Substitutions in a nanobody designed against rice DEAD-box RNA helicase 17

The target was the helicase ATP-binding domain of DEAD-box ATP-dependent RNA helicase 17 from Oryza sativa subsp. japonica.

Target sequence: IPVAMSGQHMLVKAATGTGKTLAYLAPIVHLLQMREPRVERTDGTFALVLVPTRELCLQVYGIAQQLVHRFHWLVPGYIMGGENRAKEKARLRKGISILIATPGRLLDHLQHTSSFVYPNMRWIVFDEADSILELGFGKALEDILEHLGSRNDTSNQNKNKMEPMKRQNLLLSATLNEKVNRLAKISLKNPVMI

Starting nanobody, numbered sequentially like the target: EVQLVESGGGLVQAGGSLGLSCSASGLTFKFYVMGWYRQAPGKQREFVARIFFLGITDYADTVKGRFTISRDNAKNTVYLQMNSLKPEDTAVYYCSSYLEPDDLYWGQGTLVTVSS

In silico complex, binder last:
């Protein structure tokens, strides 16, 4: 996955599968485990993976757990509907390095969970973007992107000694319809098509 | 309500073999990290083995090469094959599972006794 390691934004036409999940998670984990100084939980979220369903959320999370099991300082987590919101808030406050989420619950936390720390976010991945949009999450995604593009005044109280990485966004979709192309236009900068 | 039920414990002579199994219900088994821990009398519970979503395994140094963990997602079952058993392996063996490492589920345990 040399293009994923290049820092370029990507639009990938492919059906979702275990191989495609590894294709984006493996480079992310590789780059994160190499960071000097080591990632700390207080640095918050570096990678966000947006998925349409609880099942895909758990699938991606499980793969992330396997990839990081030897890198104990890298902490994966999930945020999805139907889970205990207070537990999610506590985990976000403690810090989740690689976050897998469904759009609705994530937007709720972005709007209402002030302890959610994300100024170091480098990767946003849309996995099954066509499915996310078919389920009606288009507006939620726009709102999420707006929140992630704005500076939170409280984020200036975090450690700012780490160099911020330039953001790299990846969009994976089985179909490239009009809604997916619109999402790509608002979320990807000069993407490499695959 | 996640339930984990171990079976296969018993008495075995040193150098022998024993297979444990753990049947899981109340969870979507394939997504869970499954594992085995053990607790000898007077000692703290210790990690033995775990198996991840796609089959990557992790073993305690004291059992590496002698024990093999495996899973059958169709049967919602995790196994621990224990070979070359030593008296030091005597313990109650507990099945474990988690999605989040802080939220472990435990079985009731099955006793393994290895005689000299």
């Amino acid at each position: 996955i040399p293009v994923a390691m290049s820092g370029q934004h990507m639009l990938v036409k492919a059906a979702t599968g275990t191989g495609k999940t590894l294709a984006y998670l493996a480079p992310i984990v590789h780059l994160l485990q190499m960071r000097e100084p080591r990632v700390e939980r207080t640095d918050g979220t570096f990678a966000l993976v947006l998925v349409p369903t609880r099942e895909l959320c758990l699938q991606v999370y499980g793969i992330a757990q396997q990839l990081v099991h030897r890198f104990h300082w890298l902490v994966p987590g999930y945020i999805m509907g139907g889970e205990n919101r207070a537990k999610e808030k506590a985990r976000l406050r403690k810090g989740i390095s690689i976050l897998i989420a469904t759009p609705g619950r994530l937007l709720d936390h972005l709007q209402h969970t002030s302890s959610f720390v994300y100024p170091n976010m480098r990767w946003i991945v849309f996995d099954e973007a066509d499915s996310i949009l078919e389920l009606g999450f288009g507006k939620a995604l726009e709102d999420i992107l707006e929140h992630l593009g704005s500076r939170n005044d409280t984020s200036n109280q975090n450690k700012n000694k780490m160099e911020p990485m330039k953001r790299q966004n990846l969009l994976l979709s089985a179909t490239l319809n009009e809604k997916v192309n619109r999402l790509a236009k608002i979320s990807l900068k000069n993407p490499v098509m695959i | 309500e996640v339930q984990l039920v171990e079976s296969g414990g018993g008495l075995v002579q040193a150098g022998g073999s024993l297979g444990l199994s753990c049947s899981a219900s109340g969870l979507t088994f394939k997504f869970y990290v499954m594992g085995w821990y053990r607790q000898a009398p007077g000692k703290q519970r210790e990690f033995v083995a775990r198996i991840f979503f796609l089959g990557i395994t992790d073993y305690a140094d004291t059992v590496k090469g002698r024990f093999t963990i495996s899973r059958d997602n169709a049967k919602n079952t995790v196994y621990l094959q224990m070979n070359s058993l030593k008296p030091e392996d005597t313990a109650v063996y507990y099945c474990s599972s988690y999605l989040e490492p802080d939220d472990l589920y435990w079985g009731q345990g099955t006793l393994v006794t290895v005689s000299s």

All structures and outcomes here were computed, with each design judged on its predicted interface and none by experiment.

1. The substitution F31I, in the binder's CDR1, was expected to hurt binding. F31 had rested against E55, L58 and Q59 on a target helix, whereas with isoleucine the complex could not be modelled reliably. A branched aliphatic side chain may have covered this surface less well than a flat ring. The starting design remained the parent sequence.

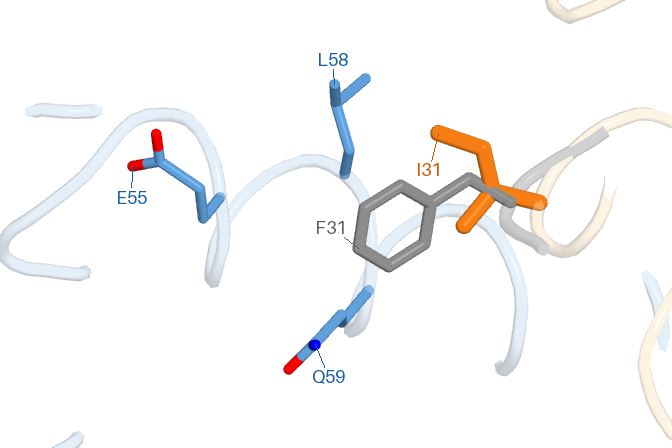
F31I beside target E55, L58 and Q59, with the old side chain in gray, the new one in orange and target residues in blue. Dashes in these pictures mark polar contacts in a single prediction; the text goes by what most predictions agree on, which may be fewer bonds.

2. With F53S in CDR2, the design ranked higher and became the parent sequence. The phenylalanine had lain against target Q59, G62 and I63, with a backbone hydrogen bond to Q66; serine only grazed G62 and Q66. The lost contacts did not explain the gain, although a smaller, polar residue may have let the loop settle more comfortably against the helix.

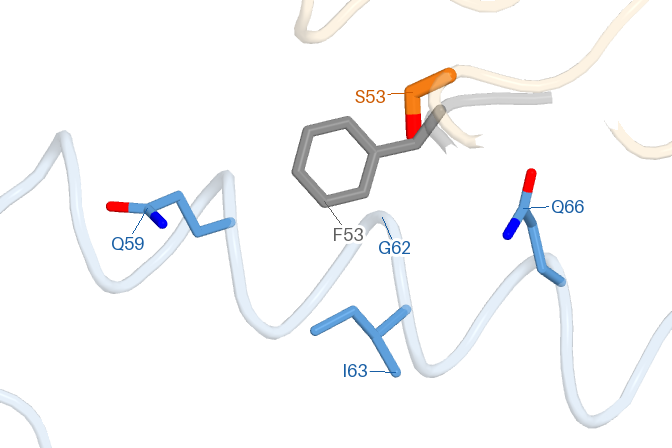
F53S with target Q59, G62, I63 and Q66.

3. F31M ranked far lower than the parent sequence and was discarded. The ring's packing against target E55, L58 and Q59 gave way to an uncertain binding arrangement. Methionine is hydrophobic but flexible, which suggested that hydrophobicity alone was insufficient here.

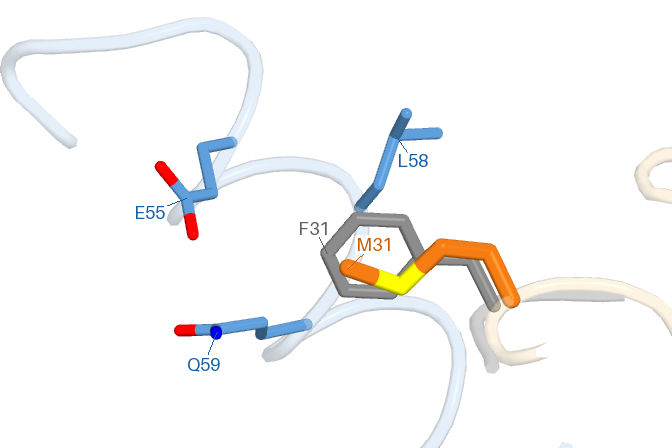
F31M with target E55, L58 and Q59.

4. Tryptophan at the same position, F31W, was expected to hurt, and phenylalanine stayed. No dependable model emerged to show whether the indole could take over the contacts with target E55, L58 and Q59. Since both residues are aromatic, the site probably also selected for size and shape.

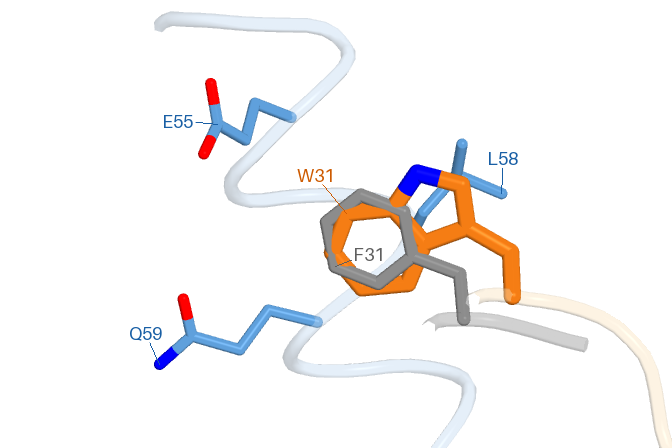
F31W with target E55, L58 and Q59.

5. S53N left the ranking essentially unchanged, so serine was retained. Asparagine packed against target G62, where serine had made only glancing contact with G62 and Q66. Either small polar residue appeared acceptable, and the closer contact brought no evident benefit.

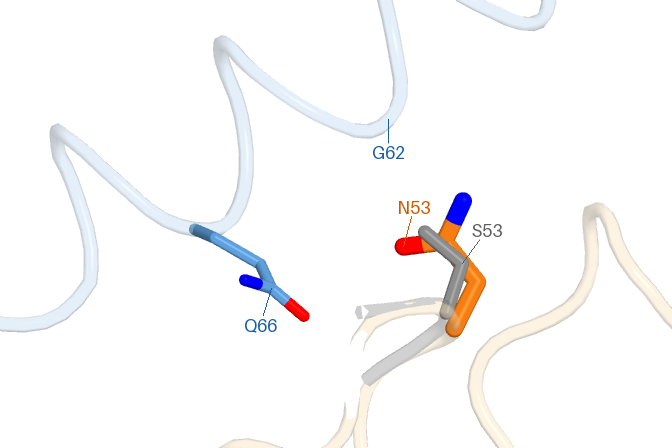
S53N with target G62 and Q66.

6. The design carrying F31V ranked much lower and was set aside. The binder could no longer be placed with confidence. Valine, short and branched near the backbone, presumably could not span target E55, L58 and Q59 as phenylalanine had.

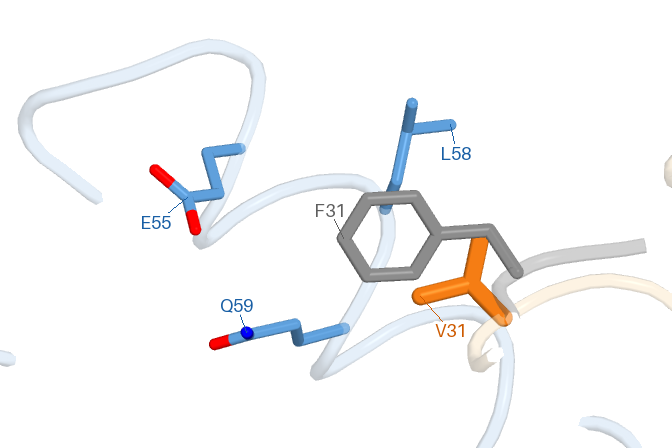
F31V with target E55, L58 and Q59.

7. In CDR3, E100Q was expected to help, and it joined F53S in the parent sequence. Glutamate had packed against target Y78 and R91 and formed a salt bridge with R91. Glutamine lost the bridge but kept that packing and added target Y61. Meanwhile, binder D102 switched its salt bridge from target K94 to R91. The neutral amide may have suited the two tyrosines better while freeing the arginine to pair with D102.

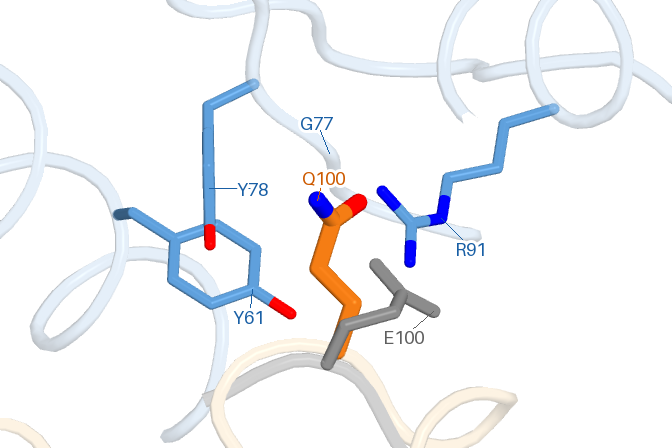
E100Q with target Y61, G77, Y78 and R91.

8. F31G was expected to hurt considerably and was not kept. In the new parent sequence F31 packed on target L58 and Q59; glycine left no side chain to do so, and the modelled complex became unreliable. Added loop flexibility may have compounded the loss.

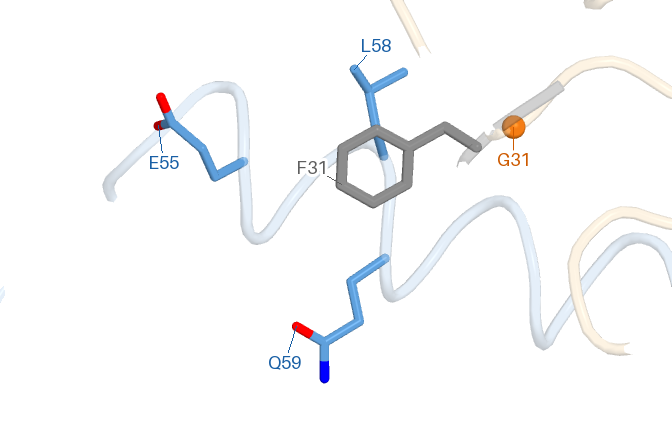
F31G with target E55, L58 and Q59.

9. Replacing the CDR3 aspartate, D102S, ranked far lower, leaving the parent sequence as it was. D102 had both packed against target R91 and formed a salt bridge with it, while serine scarcely reached it. A new hydrogen bond from binder Q100 to target Y78 evidently did not compensate, pointing to the importance of the charge pair.

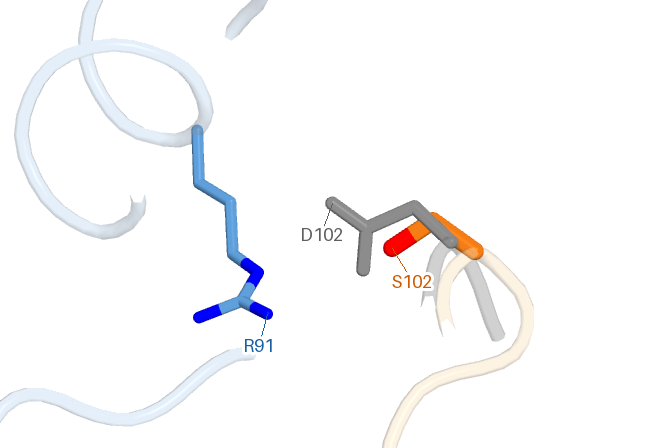
D102S with target R91.

10. L99F, also in CDR3, was dropped after ranking much lower. Leucine had packed against target L58 and Y78 while its backbone hydrogen-bonded to Y61 and Q65. With phenylalanine no trustworthy arrangement was found, perhaps because the larger, rigid ring did not fit the space that leucine filled.

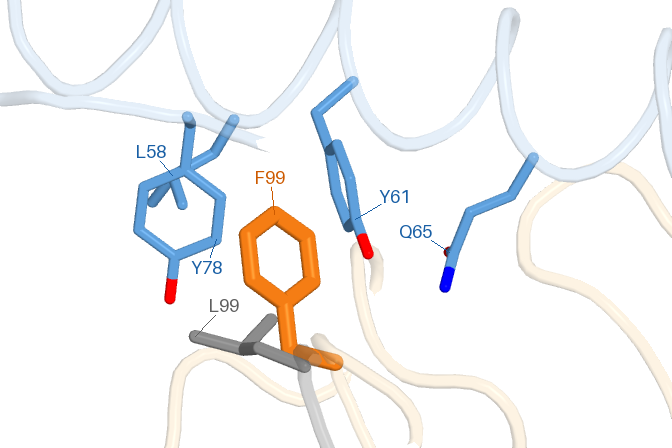
L99F with target L58, Y61, Q65 and Y78.

11. The CDR2 substitution F52Y was expected neither to help nor to hurt, and was not carried forward. Phenylalanine had contacted target Q66 and H69, whereas tyrosine packed only on H69. The ring seemed to preserve what mattered, with no apparent advantage from the hydroxyl.

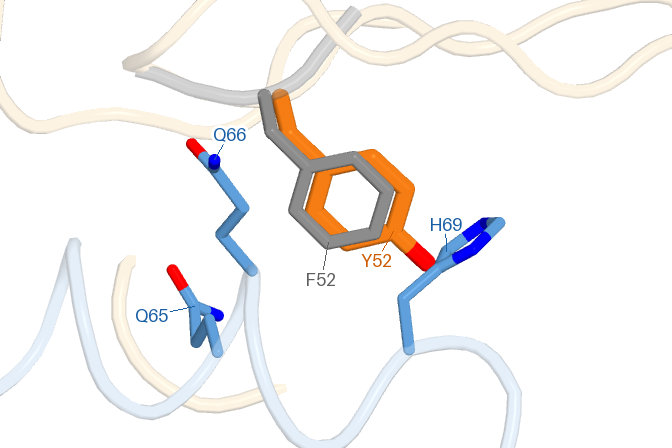
F52Y with target Q65, Q66 and H69.

12. L99Q was expected to hurt substantially, so leucine remained. Glutamine preserved the backbone hydrogen bonds to target Y61 and Q65, still packed on Y78 and even hydrogen-bonded to it. However, the packing on target L58 disappeared, as did that between binder I56 and target H69. Together with L99F, this suggested a need for a nonpolar side chain of about leucine's size.

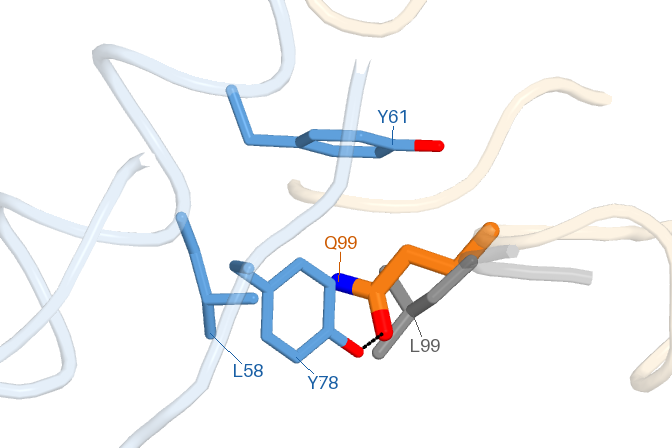
L99Q with target L58, Y61 and Y78.

13. The design with D58Q in CDR2 ranked lower and was not adopted. The aspartate had formed a hydrogen bond with H69, in a target loop, but glutamine only brushed that residue. The shorter, charged side chain was probably better placed to engage the imidazole.

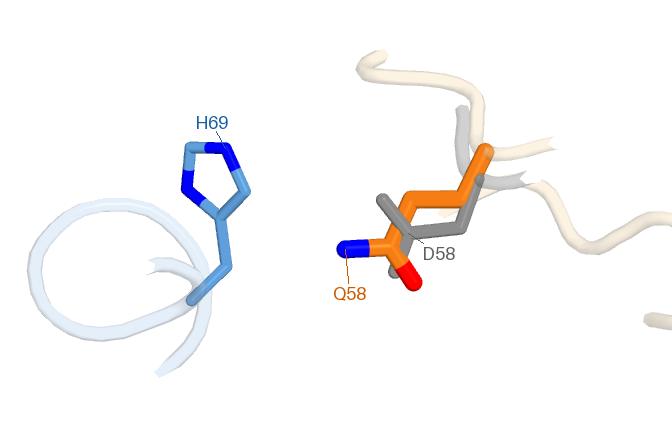
D58Q with target H69.

14. D103E, in CDR3, ranked about level with the parent sequence, which kept its aspartate. D103 had formed a salt bridge with target K87, and the longer glutamate bridged to both K87 and R91. The extra pairing may have added little because binder D102 already engaged R91.

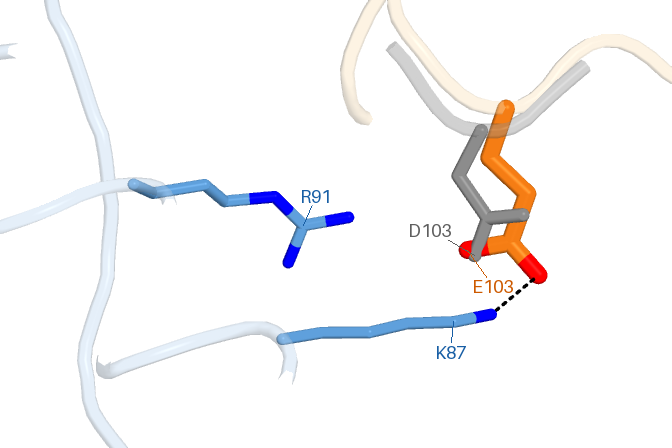
D103E with target K87 and R91.

15. I56L in CDR2 was expected to help and was incorporated into the parent sequence. Both isomers packed against target Q66 and H69, but with leucine, binder D58 also packed on H69. Moving the branch point away from the backbone may have allowed a closer fit around the histidine.

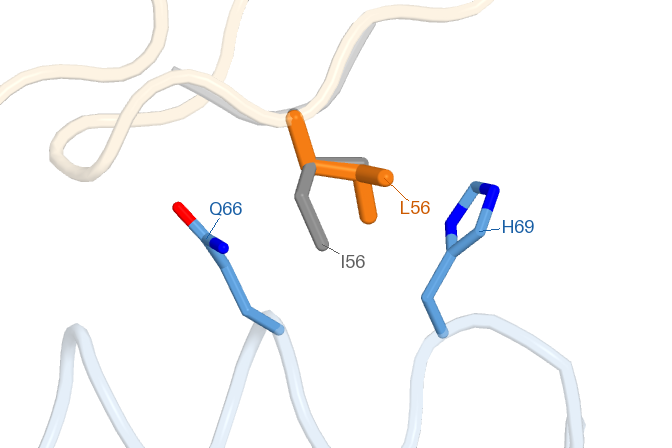
I56L with target Q66 and H69.

16. F52S ranked far below the new parent sequence and was discarded. F52 had covered target Q65, Q66 and H69, and with serine the binder's placement became uncertain. Given that tyrosine had been tolerated, the likely cause was the loss of the ring's broad packing surface.

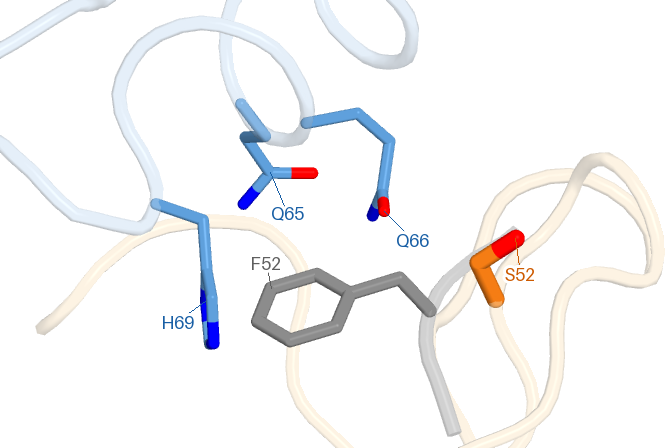
F52S with target Q65, Q66 and H69.

17. The CDR1 substitution V33Q was expected to hurt markedly and was not retained. Valine had only skimmed target Q65, and glutamine made no consistent contact. Although binder L99 gained packing on target Y61, all three loops lost something: F31 its packing on target Q59, G55 its backbone hydrogen bond to Q66, and D103 its salt bridge with K87. Valine may therefore have mainly supported the arrangement of the loops.

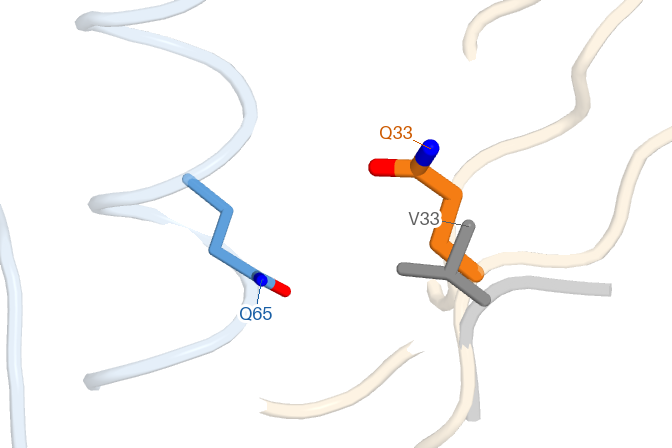
V33Q with target Q65.

The best design combined F53S, E100Q and I56L. It ranked far higher than the starting nanobody, and its interface was predicted with confidence.

Final sequence: EVQLVESGGGLVQAGGSLGLSCSASGLTFKFYVMGWYRQAPGKQREFVARIFSLGLTDYADTVKGRFTISRDNAKNTVYLQMNSLKPEDTAVYYCSSYLQPDDLYWGQGTLVTVSS

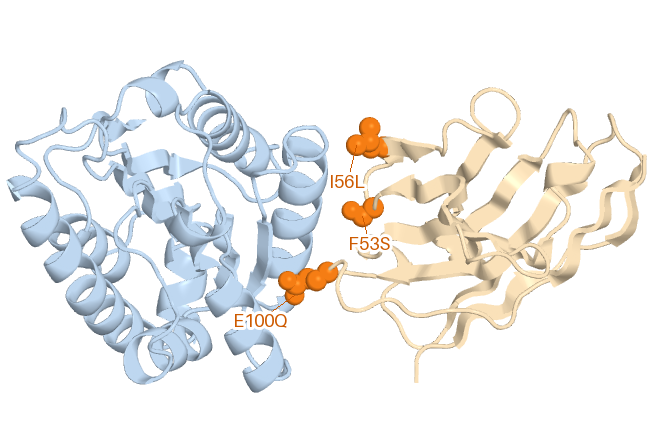
The whole final complex, with the target in pale blue, the binder in pale orange and side chains differing from the start as orange spheres.

Overall, the predictions favored well-fitted nonpolar side chains along the target's helical surface from E55 to Q66. Phenylalanine at binder position 31 covered target E55, L58 and Q59, and every smaller, more flexible or larger replacement tried ranked lower. Leucine at 99 was preferred against target L58 and Y78. Around target Q66 and H69, the favored binder residues were an aromatic at 52, leucine at 56 and aspartate at 58, with a small polar residue nearby at 53. The target's basic K87 and R91 were best met by aspartate at binder position 102 and either acidic residue at 103, with neutral glutamine at 100 beside the target tyrosines. The final model also held a salt bridge from binder K30 to target E55 and backbone hydrogen bonds from binder L54 and G55 to target Q66, though these binder positions were never varied.

The predictions argued against replacing F31 or L99, removing the ring at 52, neutralizing D58 or D102, restoring phenylalanine at 53, or exchanging V33 for a longer polar residue. They gave little support to adding contacts for their own sake, since an extra hydrogen bond did not make up for lost packing or a lost charge pair.